Designing an antibody against a DUF4224 protein

The target is a small DUF4224 domain-containing protein from the Alcaligenaceae, and the binder is an antibody Fv.

Target sequence: MPETSILLKRPELEELTGTKQPLRMAAWLERRHWVYEPPERRGEIPKVSRQHFEDRMSGKSTTPRRSGPRVDFFLTS

Starting antibody: VH: EVKLQESGGGLVQPGGSMKLSCVASGFTFSDYDMSWVRQSPEKGLEWVAEIENKAQNYATHYAESVKGKFIISRDDSKSRLYLQMNSLRAEDTGIYYCVLFDQDEFGIGYWGQGTSVTVSS VL: DIQLTQSPAFMAASPGEKVTITCSVSSSIGKLFLHWYQQKSETSPKPWIYGTSNLASGVPVRFSGSGSGTSYSLTISSMEAEDAATYYCQQLLQPPYTFGGGTKLEIK

The site covers a loop from G18 to Q21, the helix from P22 to R31, and a second loop from Y36 to G43. Numbering runs sequentially along each chain. Antibody residues are marked heavy or light, and unmarked ones belong to the target. Every structure and effect on binding here comes from computation, not experiment.

At the start, heavy D33, E50 and E52 form salt bridges with R24, while heavy D102 and E105 pair with R42. The light chain lies along the helix.

What would you expect from heavy Y32→Q/heavy F106→R/light L93→E? Expect much weaker binding. Originally, heavy Y32 hydrogen-bonds to R42, heavy F106 rests on P39, E40 and R41, and light L93 covers A27, E30 and R31. The variant cannot be placed reliably, so its contacts are unknown, though trading two greasy side chains for charges is a plausible cost.

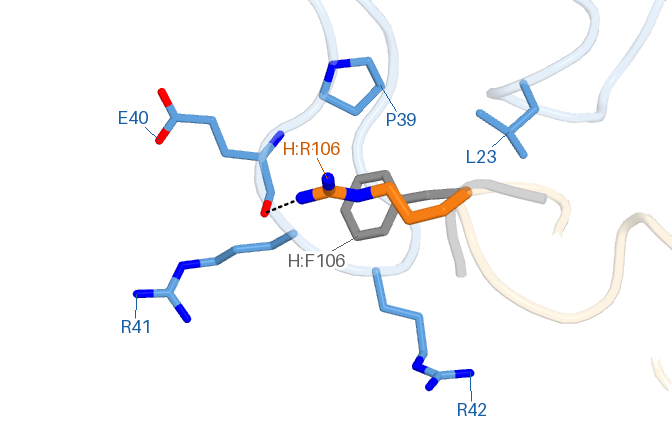
Heavy F106→R is shown near P39, E40 and R41, with the old side chain gray, the new one orange and target residues blue. Each close-up shows one of several predicted models, with close polar atoms joined by dashes; the discussion ignores those that don't recur across predictions.

Is heavy N53→I/heavy G107→I/light L92→Y better, worse or the same? Far worse, by prediction. The old residues only graze Q21 or L23. The tyrosine gains a hydrogen bond to R24, but neither isoleucine holds a contact. Heavy D102 loses its R42 salt bridge, heavy E52 its packing against R24, and heavy Q103 its packing against Q21.

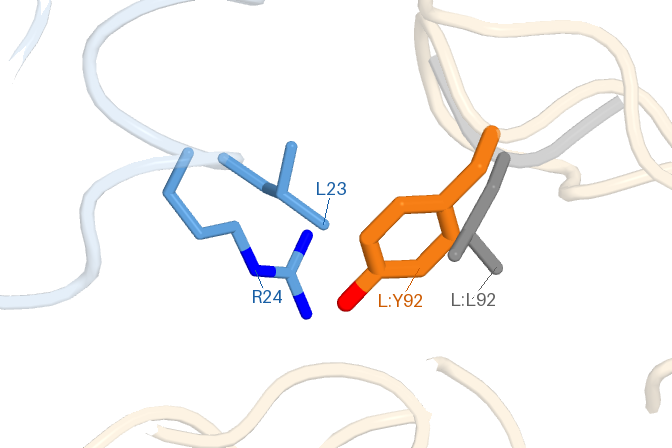
Light L92→Y is shown with L23 and R24.

Does heavy G107→R alone damage binding? It does, in the model. The glycine brushes L23, the arginine finds no partner, and heavy E52, D102 and Q103 suffer the same losses as in the previous round. This suggests that CDR-H3, the third heavy-chain loop, needs glycine's small size or flexibility here.

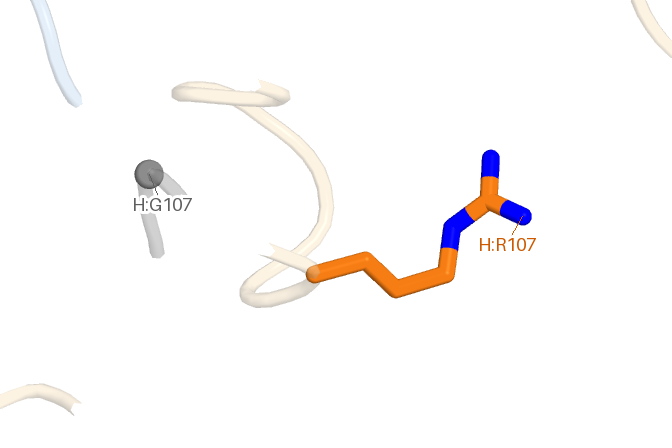
Heavy G107→R is shown with the old binder laid onto the new pose and no target residue close enough to draw.

Which way does affinity move with heavy D104→Q? Upward, the prediction says. Like the aspartate, the glutamine lies against R42 and bonds backbone to backbone with G43. Next door, heavy Q103 gains a backbone hydrogen bond with L23. Removing one charge from this acidic loop may help it settle. This variant becomes the current lead.

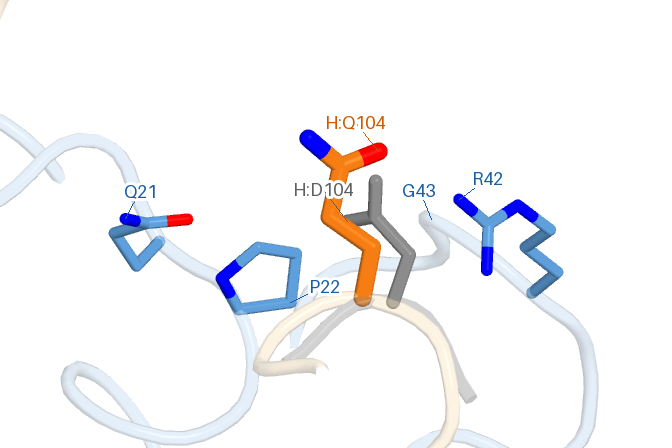
Heavy D104→Q is shown with Q21, P22, R42 and G43.

What should we expect from heavy Y32→N/light L93→S/light Q94→D? Expect far weaker binding than the current lead's. Heavy N32 drops the hydrogen bond to R42. Light S93 keeps its backbone bond to R31 but gives up the leucine's packing along the helix, while light D94 still leans on R31. Either loss could be responsible.

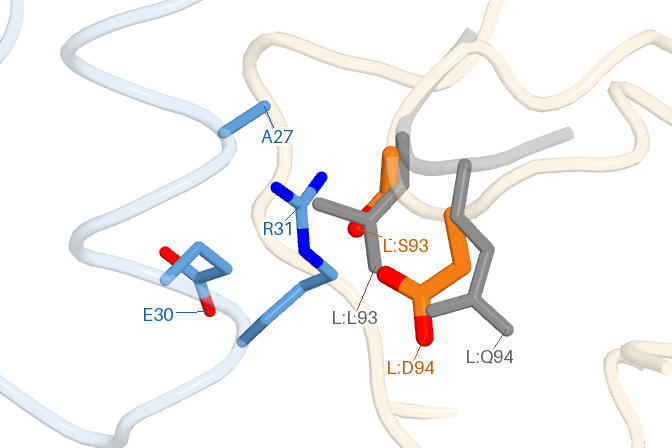
Light L93→S/light Q94→D is shown with A27, E30 and R31.

How does heavy F106→W compare with the current lead? It is predicted to be worse. Tryptophan adds a hydrogen bond to the P39 backbone but loses phenylalanine's contact with R41, and heavy Q103 loses its backbone bond with L23. The larger ring probably fits this loop less well.

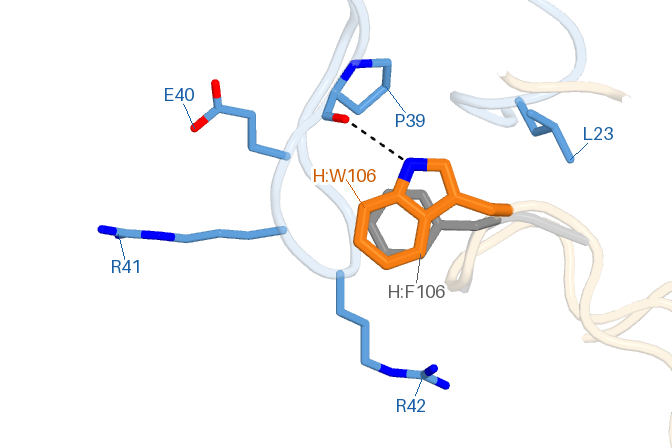
Heavy F106→W is shown with L23 and P39 through R42.

Does heavy D33→Y/heavy D102→N/light I29→L harm binding? Yes, modelled binding suffers. Heavy Y33 bonds to T19 and touches Q21 and R24, but cannot replace the aspartate's salt bridge to R24, and heavy E52 loses its bridge too. Heavy N102 lets go of R42, and light L29 loses a faint contact with E30. The lost charge pairs are the likely cost.

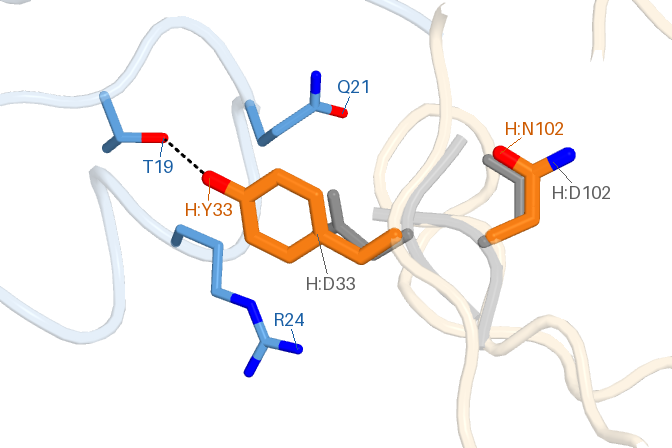
Heavy D33→Y/heavy D102→N is shown near T19, Q21 and R24, with the old binder laid onto the new pose.

Where does affinity go with heavy D33→Y/heavy Q103→E/heavy F106→Y? Downward, as computed. Heavy E103 gains a salt bridge to R24, but those from heavy positions 33 and 52 disappear. Heavy Y106 bonds to the P39 backbone while leaving E40 and R41. As with tryptophan, a ring that can donate a hydrogen bond covers less of the loop.

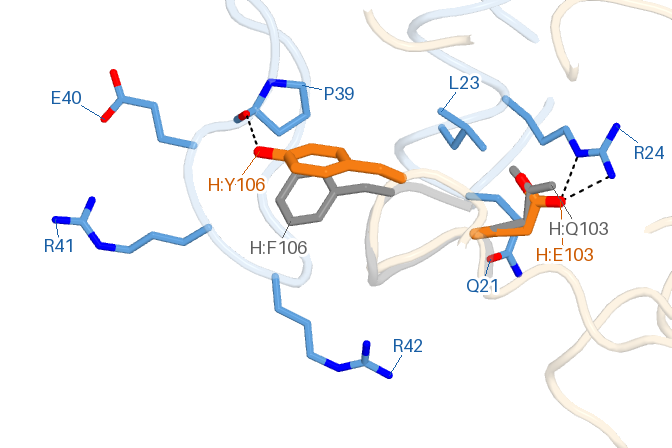
Heavy Q103→E/heavy F106→Y is shown with Q21, L23, R24 and P39 through R42.

What would you expect from heavy F106→Y/light F33→L/light L93→W? Expect much weaker binding. In the current lead, light F33 spreads over L23, A26, A27 and E30, sharing the helix face with light L93. No dependable pose emerges for the variant. Reshaping three hydrophobic contacts may spoil the fit, but none can be singled out.

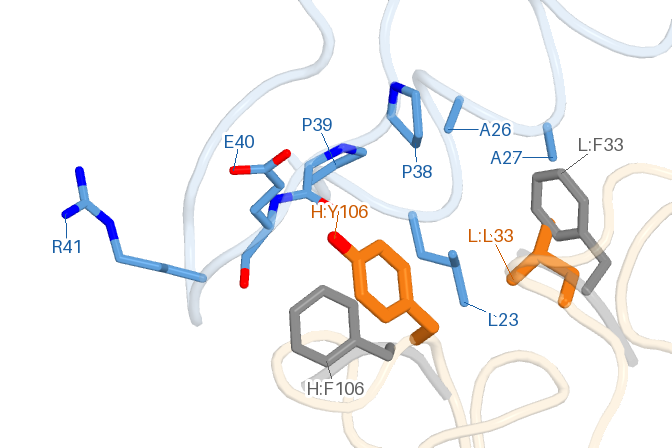
Heavy F106→Y/light F33→L is shown near L23, A26, A27 and P38 through R41, with the variant laid onto the earlier design's pose.

Is heavy E50→N better, worse or the same? Worse, in the model. The shorter, neutral side chain loses the salt bridge to R24, and heavy Q56 loses its hydrogen bonds to T19 and K20. This lone change suggests that the glutamate also steadies its neighbors.

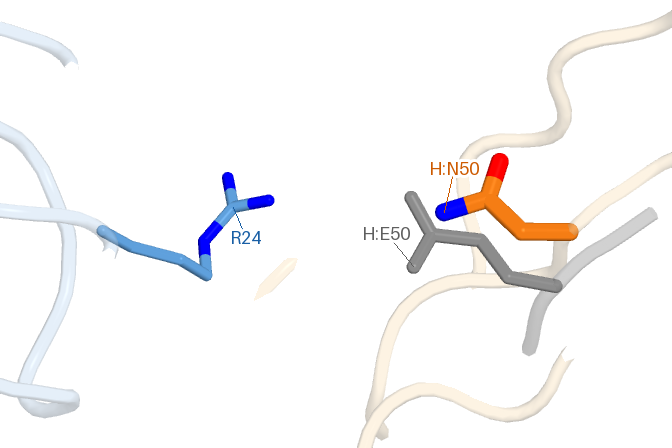
Heavy E50→N is shown with R24.

Does heavy E52→Q/heavy Q103→D/light Y97→W damage binding? It doesn't; predicted binding improves. Heavy Q52 stays against R24 without the salt bridge, and light W97 gives up the tyrosine's hydrogen bond to it. Heavy D103 adds contact with P22 and bonds to the backbone of L23 and R24, while light L92 settles against L23. Aspartate is well suited to capping exposed backbone NH groups at the start of a helix, which may explain the gain, though its effect is not isolated. All three changes enter the current lead.

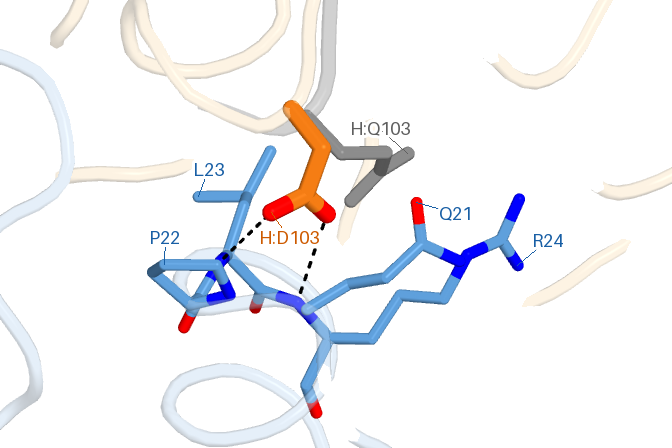
Heavy Q103→D is shown with Q21 through R24.

Which direction does affinity take with heavy Q52→D/heavy D102→E/heavy G109→F? Downward, by prediction. The pose shifts and heavy D52 leaves R24. Heavy E102 abandons R42 for Q21, P22 and L23, and heavy F109 reaches L23, where the glycine had no contact. Heavy Y32 also releases R42, so the gains on the helix seem not to repay the losses.

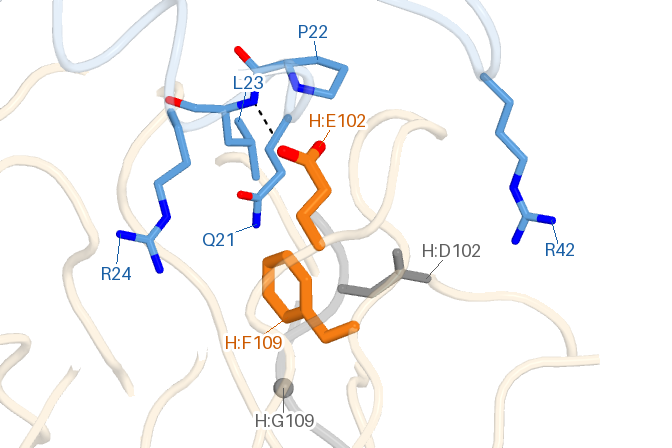
Heavy D102→E/heavy G109→F is shown with Q21 through R24 and R42.

What should we expect from heavy D33→E/heavy Q104→D/light L32→S? Expect far weaker binding. Heavy E33 keeps the R24 salt bridge but not the hydrogen bond to Q21. Heavy D104 pairs with R42 but loses the G43 backbone bond, and light S32 gives up most of the leucine's contact with L23 and P38. The pose shifts, and good charge pairing apparently cannot make up for the poorer fit.

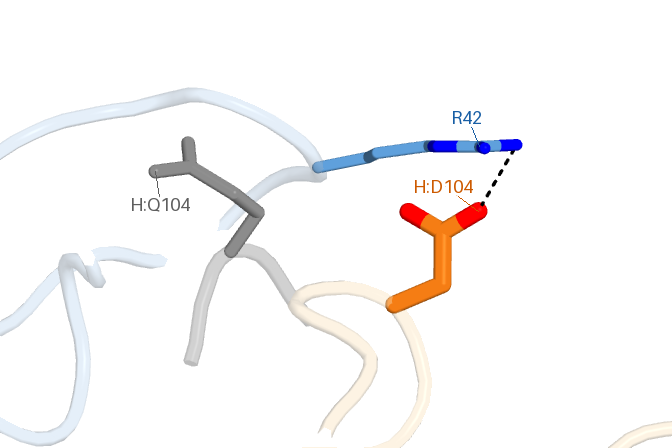
Heavy Q104→D is shown near R42, with the old binder laid onto the new pose.

How does heavy Q104→D/heavy E105→G/light W97→Y compare with the current lead? About the same, as computed. Heavy G105 loses the salt bridge to R42, light Y97 regains its hydrogen bond to R24, and heavy D104 leaves P22 but keeps the G43 bond. Gains and losses may cancel, and the current lead stays.

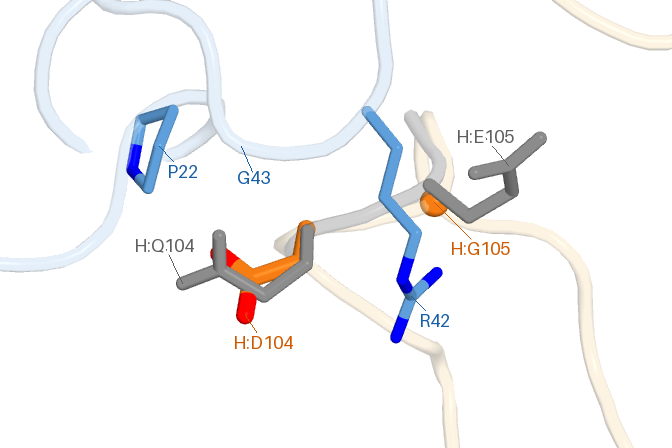
Heavy Q104→D/heavy E105→G is shown with P22, R42 and G43.

Does heavy E50→Q/heavy D102→N/heavy F106→I harm binding? It does, and the predicted loss is large. The two amides lose their salt bridges to R24 and R42, heavy D33 loses its bridge too, and heavy I106 reaches only P39. Weakening the hold on both arginines and the second loop together probably explains the drop.

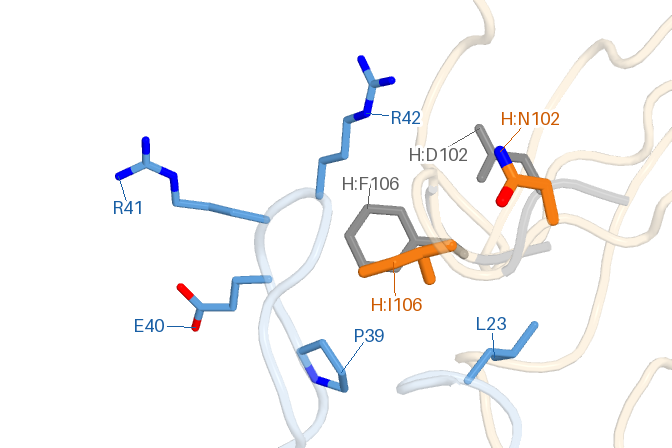
Heavy F106→I/heavy D102→N is shown with L23 and P39 through R42.

The best design overall carries heavy E52→Q/heavy Q103→D/heavy D104→Q/light Y97→W. It has a confidently modelled interface and is predicted to bind far better than the starting antibody.

Final antibody: VH: EVKLQESGGGLVQPGGSMKLSCVASGFTFSDYDMSWVRQSPEKGLEWVAEIQNKAQNYATHYAESVKGKFIISRDDSKSRLYLQMNSLRAEDTGIYYCVLFDDQEFGIGYWGQGTSVTVSS VL: DIQLTQSPAFMAASPGEKVTITCSVSSSIGKLFLHWYQQKSETSPKPWIYGTSNLASGVPVRFSGSGSGTSYSLTISSMEAEDAATYYCQQLLQPPWTFGGGTKLEIK

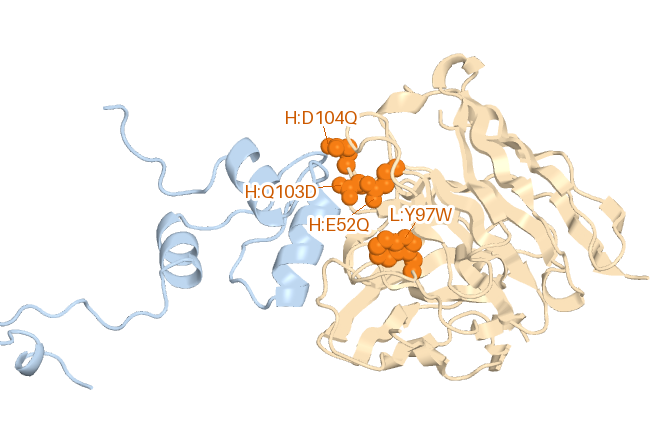
The whole final complex shows the target in pale blue, the binder in pale orange and the side chains that differ from the start as orange spheres.

The predictions favor a binder that meets R24 with acids at heavy D33 and E50, and R42 with heavy D102 and a hydrogen bond from heavy Y32. Not every salt bridge is needed: those from heavy E52 and E105 can go when other changes accompany them. In CDR-H3, the favored pattern is aspartate at 103 against the start of the helix, glutamine at 104 beside G43, phenylalanine at 106 across P39 to R41, and glycine at 107. Hydrophobic light L32, F33 and L93 cover the helix face and P38, although they are only ever changed in combination.

The predictions argue against neutralizing the central acids, adding bulk at heavy 107, and trading broad packing for an extra hydrogen bond or charge.